A protein surface that mixes nonpolar side chains with charges and exposed backbone poses a chemical problem: a binder must cover the greasy parts without leaving polar groups stripped of water and unpaired. The site here, formed by a helix and neighbouring strands of a BLUF domain-containing protein from Rhizobacter sp., was such a surface.

The target sequence was: MSATDLVSCVLWVSWLAPETSLSVVKDIWQTSRQRNATLGLTGAVIFDGERFCELLEGPVLDISAVYRDVEADARHTGLRVLHISTGGAPRRQKQWCSGYCDASALDIFFDEAGLQGDAAASAFFELLPRCDLSP

The starting design, a helical minibinder of 85 residues, was: MSRRRRLRRELRLLREEREYIRALLESGDYDLEDLIATAILFFPDVSPEEIEEKFSSATSPEDIAEVVEEIYEEARRRRRRRSRR

The predicted pose of the binder on its target:
């Protein structure tokens, strides 16, 4: 495994903007899927009907570009980073996937005294098998 | 959204991102490489090379806090300058 296989990892949360149709989520994800594939970024996003939780893996500069696009996108609000790590670990996802989860599954990431750091990343990866991810 | 309104939103978000780093520093639960990656993520107006250079001589928590402030202020100044063009 070469050094180029080791990646940075960023986990963040946000809300679907008020008065935004749920059908917009598929449009957001189609755009995101294409952009992330072009940049070679992997990871996943989970939506519970109101809230997003997303993890990206890859070079930090490419993740930064995506984070800025998300920050500028009026279809999201309340963007907050839960975890950042430098490229010390292999990728855990083979591609960027999207999925839905039950209404309460993301509460742990949105609690005011909620998860941050390595614990948040671990909880996110433990959640993924229950979310029917789609590439 | 107007250019002025977009700038105000962007500056507000920069402040929130600085506060994230400040909270991380106050907790004491960090390593320098992760702070550098965080600054690179949050402050694209300042190049990765400049960010790394500013942290290269920081040894104490107080030094690190000062570097974060310098990067934030420079990012803010560059963002304002870019928006006027």
């Amino acid at each position: 495994m070469s050094a180029t296989d080791l990646v940075s990892c960023v986990l963040w949360v946000s809300w679907l903007a008020p008065e935004t149709s749920l059908s917009v989520v598929k449009d957001i994800w189609q755009t995101s899927r294409q952009r992330n594939a072009t940049l070679g970024l992997t990871g996943a996003v989970i939506f519970d009907g109101e809230r997003f939780c997303e993890l990206l893996e890859g070079p930090v500069l490419d993740i930064s570009a995506v984070y800025r696009d998300v920050e500028a996108d009026a279809r999201h609000t309340g963007l907050r980073v839960l975890h950042i790590s430098t490229g010390g670990a292999p990728r855990r996802q083979k591609q960027w996937c999207s999925g839905y989860c039950d209404a309460s599954a993301l509460d742990i990431f949105f609690d005011e005294a909620g998860l941050q750091g390595d614990a948040a990343a671990s909880a996110f990866f433990e959640l993924l098998p229950r979310c029917d991810l789609s590439p | 959204m107007s250019r002025r309104r977009r700038l105000r939103r962007e500056l507000r978000l920069l402040r929130e991102e600085r506060e994230y780093i400040r909270a991380l520093l106050e907790s004491g639960d960090y390593d320098l490489e992760d702070l550098i990656a965080t600054a690179i993520l949050f402050f694209p107006d300042v190049s990765p090379e400049e960010i790394e250079e500013k942290f290269s001589s920081a040894t104490s928590p107080e030094d690190i806090a000062e570097v974060v402030e310098e990067i934030y202020e420079e990012a803010r100044r560059r963002r304002r300058r870019r928006s006027r063009r």

All structures and binding effects described here were predicted by computation, not measured. Each mutant was compared with its parent, the best design up to that point. Residues belong to the binder unless assigned to the target.

## Mutant 1

With F42->W, P44->I and P48->V, predicted binding was diminished. Neither the starting design nor this mutant could be placed reliably on the target, so contacts could not explain the difference.

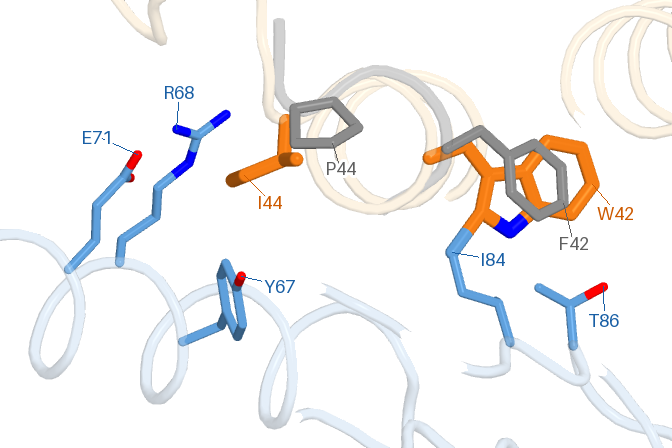
F42->W and P44->I near target Y67, R68 and I84, with the parent overlaid on the mutant's pose; old side chains are gray, new ones orange and target residues blue. Dashes in these pictures mark polar contacts in a single prediction; only those that persist from model to model count as bonds in the text.

## Mutant 2

Under L13->Y and F42->P, modelled binding went down. Proline may have disturbed helix 2, but the binding arrangement remained uncertain.

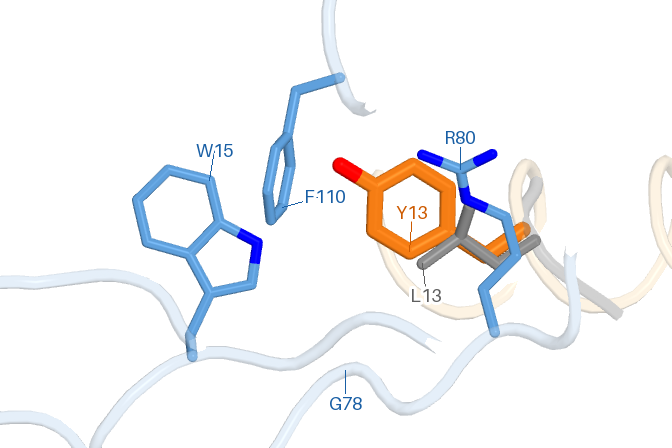
L13->Y near target W15, R80 and F110, with the parent overlaid on the mutant's pose.

## Mutant 3

Y20->F and T38->Y were predicted to make binding weaker. Helix 1 lost a hydroxyl and helix 2 gained a bulky ring, again without a defined interface to interpret.

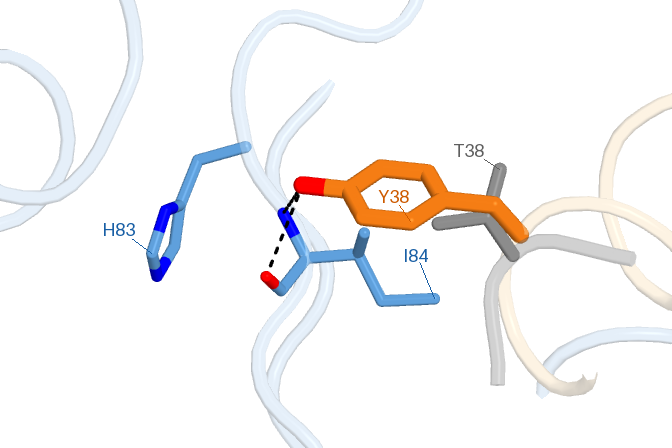
T38->Y beside target H83 and I84.

## Mutant 4

With E17->K, predicted binding was enhanced. The binder now settled into a definite position, with K17 on helix 1 forming a salt bridge to target E71. The charge reversal probably turned repulsion into attraction. This mutant became the parent.

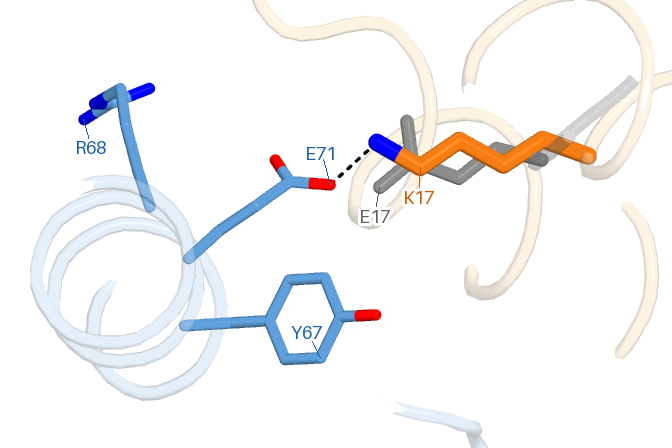
E17->K near target Y67, R68 and E71.

## Mutant 5

After D34->N, A37->S and P44->E, computed binding fell. In the parent, D34 hydrogen-bonded to the backbone of target T86, A37 grazed target V60, I84 and T86, and the loop residue P44 rested against target R68. The mutant's placement was uncertain, and no single mutation could be blamed.

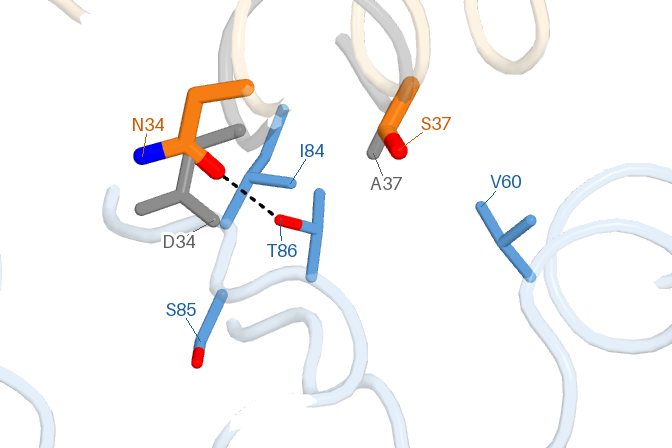
D34->N and A37->S near target V60, I84, S85 and T86.

## Mutant 6

R9->G, A37->G and I40->R were expected to make binding much weaker. R9 had lightly touched target E71, and the backbone of I40 had hydrogen-bonded to target S64. No dependable complex remained, perhaps because the glycines loosened the helices or arginine fitted poorly.

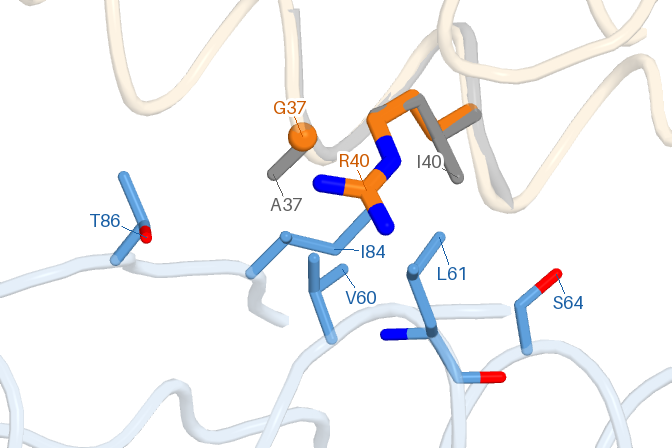
I40->R and A37->G, overlaid on the parent's pose, near target V60, L61 and S64.

## Mutant 7

With T38->Q, modelled binding was reduced. T38 had packed against target I84, and this mutation alone left the binder without a clear position. Glutamine's longer polar side chain plausibly suited that nonpolar neighbour poorly.

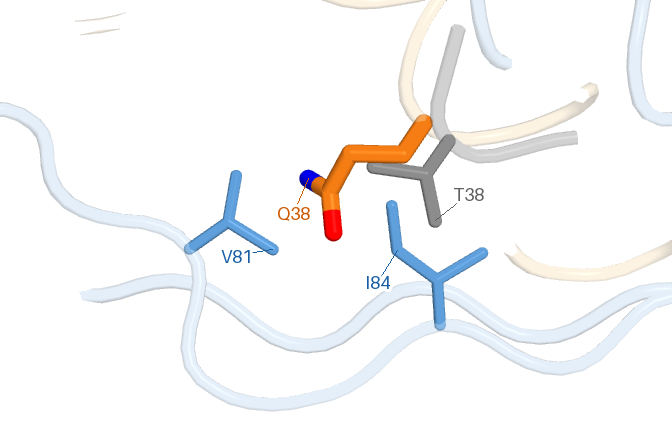
T38->Q beside target V81 and I84.

## Mutant 8

Under K17->E and P44->K, predicted binding went down. The mutations removed the lysine that paired with target E71 and put a positive charge where proline had met target R68. Either could have unsettled the complex, although mutant 4 independently supported lysine at 17.

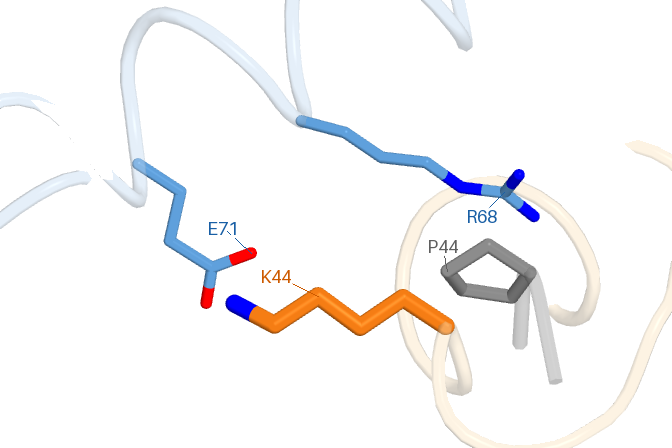
P44->K near target R68 and E71.

## Mutant 9

On this prediction, I40->V and F42->V would make binding far weaker. I40 had bonded to target S64 and F42 had covered target V81, whereas the mutant found no convincing placement. Valine, being smaller and a poor helix former, may have cost both packing and stability.

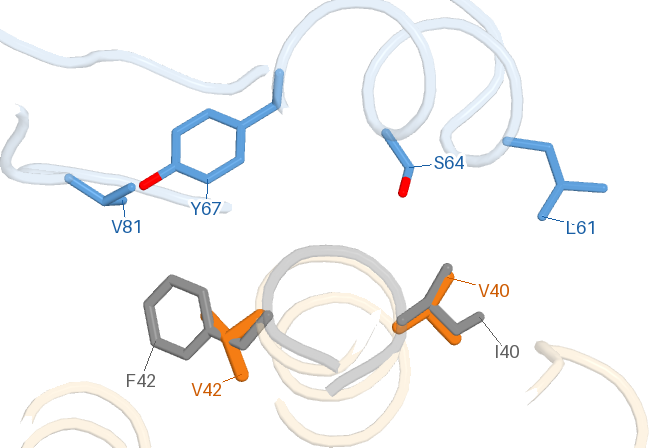
I40->V and F42->V, overlaid on the parent's pose, near target L61, S64, Y67 and V81.

## Mutant 10

With E33->G, D34->S and E52->V, predicted binding was greatly enhanced. S34 kept aspartate's contact with target S85 and its hydrogen bond to the backbone of target T86. Position 33 touched the target only lightly, and position 52 had no consistent partner before or after. Elsewhere, F42 gained packing against target I84, while I40 lost its bond to target S64.

These modest shifts did not explain so large a gain. Removing three carboxylates may have lowered the cost of shedding water or eased charge repulsion. All three mutations were carried forward.

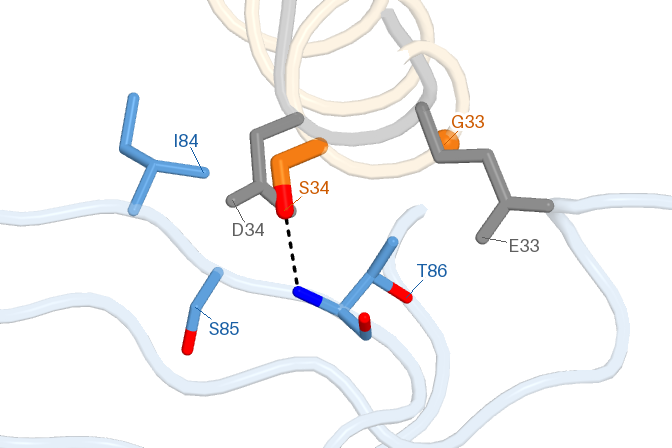
D34->S and E33->G beside target I84, S85 and T86.

## Mutant 11

After T38->S and L41->I, computed binding went up. I41 retained leucine's contacts with target I63, S64, Y67 and I84 and added target V60, while S38 only brushed target I84. A37 lost contact with target T86, but helix 1 engaged more closely: R9 and Y20 hydrogen-bonded to the backbones of target E71 and I84, respectively, and L13 lay against target E71. The pair apparently let the helices seat better, and both entered the parent.

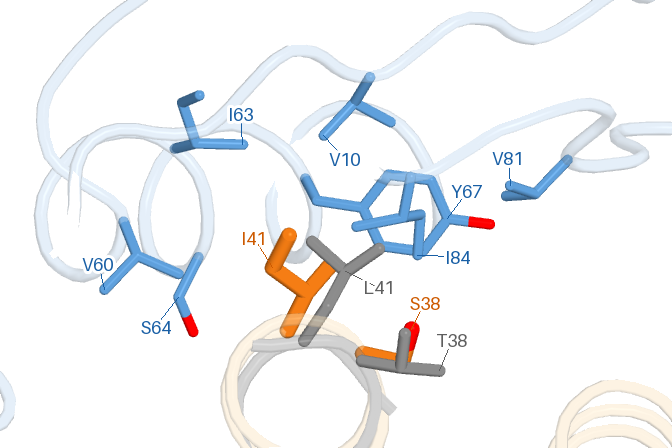
L41->I and T38->S among target V60, I63, Y67 and I84.

## Mutant 12

S34->I, S38->M and P44->L were predicted to make binding much weaker. The serines had sat by target T86 and I84, and P44 had skimmed target S64 and R68. Larger side chains may have crowded the interface, which was no longer well defined.

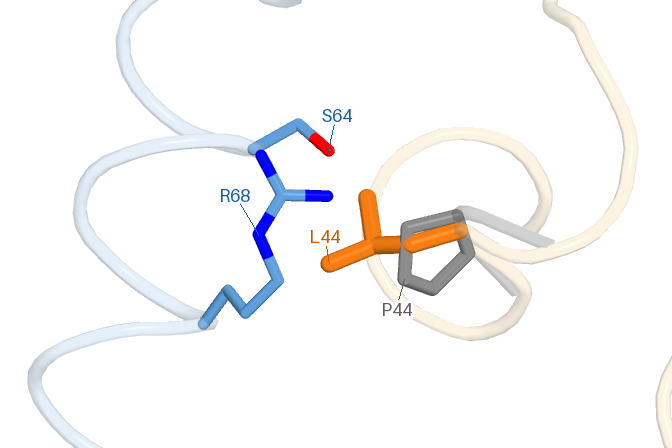
P44->L, overlaid on the parent's pose, near target S64 and R68.

## Mutant 13

With Y20->D, I40->H and V52->G, modelled binding was sharply diminished. In this parent, Y20 covered target V81 and I84, I40 met target V60, and V52 now reached target A3. Giving up so much nonpolar packing probably explained why the binder lost its defined position.

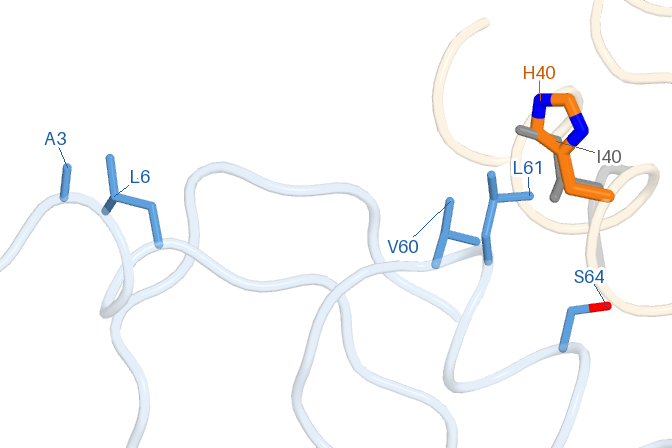
I40->H near target L6, V60, L61 and S64.

## Mutant 14

Under I40->R, P44->E and V52->F, predicted binding dropped steeply. A charge replaced the hydrocarbon against target V60, the loop lost its rigid proline, and a large ring replaced the valine by target A3. No reliable complex emerged to distinguish these possible causes.

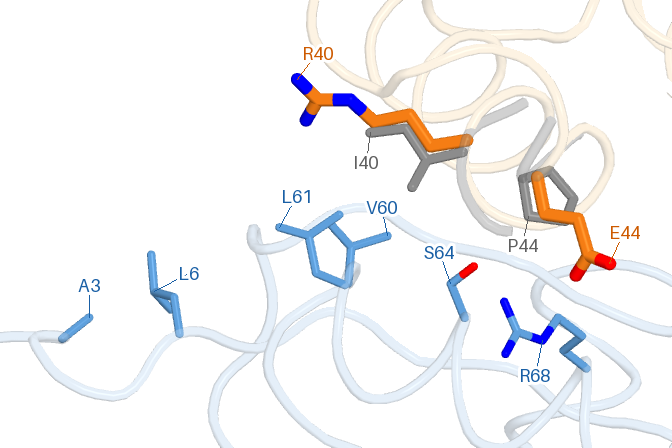
I40->R and P44->E near target V60, S64 and R68.

## Mutant 15

I41->V and R81->E were expected to make binding weaker. V41 kept target Y67 but no longer reached target V60, I63, S64 or I84, and Y20 lost its packing against target I84. Binder position 81 made no lasting contact in either form, so the shorter side chain at 41 was the likelier cause.

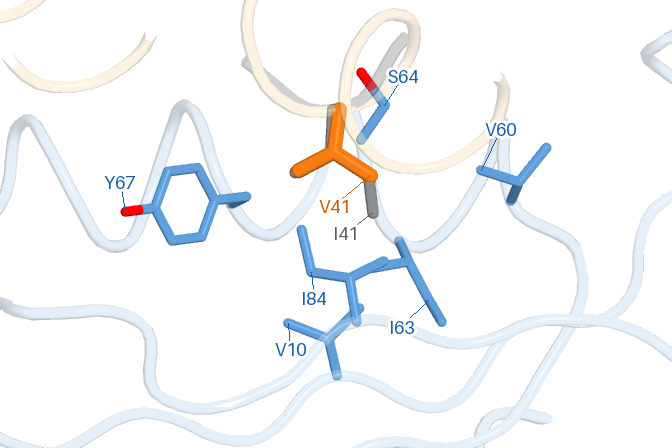
I41->V among target V60, I63, Y67 and I84.

## Mutant 16

With G33->A, S34->D and I41->L, predicted binding was roughly preserved. A33 packed more closely against target T86, and D34 hydrogen-bonded to that residue's backbone. L41 gave up target V60, while R9 and L13 lost target E71. Gains and losses may have cancelled, and the parent was retained.

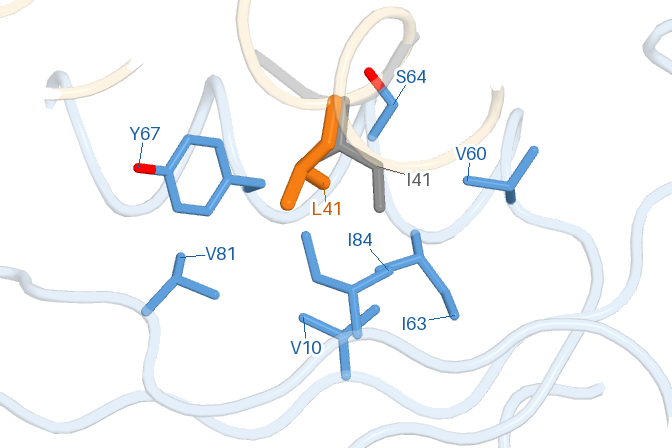
I41->L among target V60, I63, Y67 and I84.

## Mutant 17

After S38->G and I40->P, computed binding went far down. In the parent, S38 lay near target I84, while I40 packed against target V60 and had regained its backbone bond to target S64. Glycine and proline both disfavor helices, so distortion of helix 2 could explain the mutant's uncertain placement.

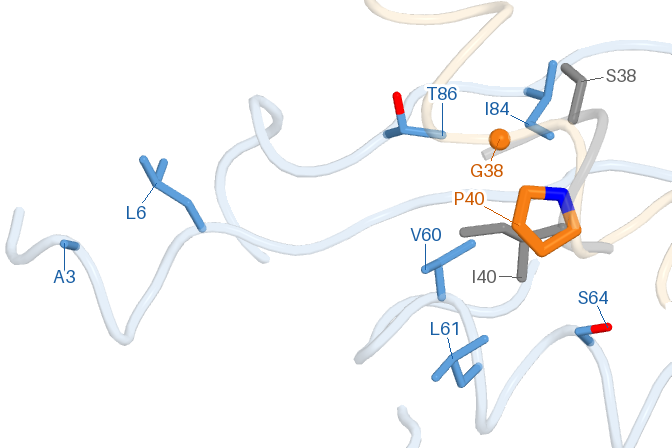
I40->P and S38->G, overlaid on the parent's pose, near target V60, S64 and I84.

## Mutant 18

On this prediction, I36->W would make binding little different. Tryptophan exchanged isoleucine's contact with target L6 for target A3, T4 and T86. A37 gained target T86, but V52 lost target A3. The ring seemed merely to redistribute the packing, and it was not kept.

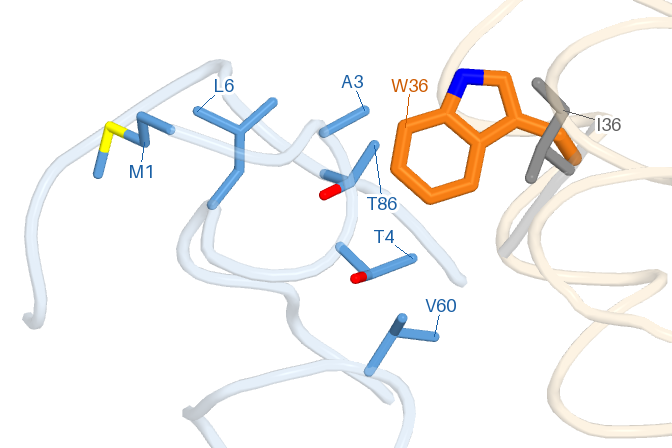
I36->W near target A3, T4, L6 and T86.

## What the target asked of a binder

The best design was mutant 11, predicted to bind far better than the start. It carried E17->K, E33->G, D34->S, T38->S, L41->I and E52->V.

Its sequence was: MSRRRRLRRELRLLREKREYIRALLESGDYDLGSLIASAIIFFPDVSPEEIVEKFSSATSPEDIAEVVEEIYEEARRRRRRRSRR

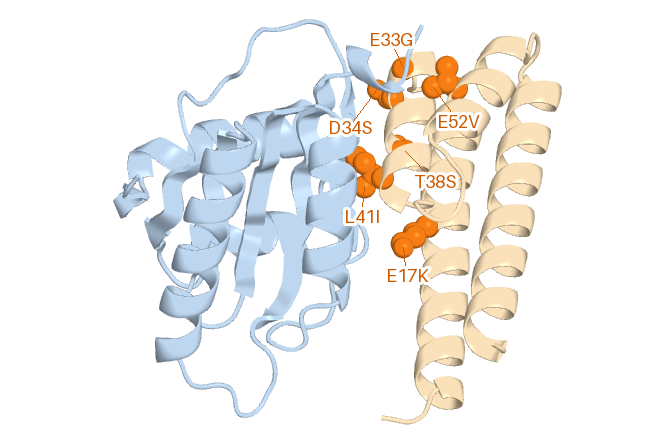
The final complex, with the target pale blue, the binder pale orange and side chains changed from the start as orange spheres.

The predictions favored a nonpolar centre on helix 2. I41 spanned the target's helix and strand from V60 to I84, flanked by I40 against target V60 and the F42 ring against target Y67, V81 and I84. Leucine also served at 41, whereas valine appeared too short. Y20 added an aromatic ring and a hydrogen bond along the target strand, while I36, P48 and V52 covered target L6, L61 and A3, respectively.

Around this centre, the predictions favored a positive charge at 17 facing target E71, the only gain traced to a single mutation, with R9 and L13 contacting the same glutamate. Small residues at 33, 34 and 38 and fewer acidic side chains accompanied the other gains, although aspartate at 34 was tolerated. The predictions disfavored glutamate at 17 and glutamine at 38. Every mutant that replaced Y20, I40, F42 or P44 also fared worse, but those mutations always came with others, so their individual costs remained unresolved.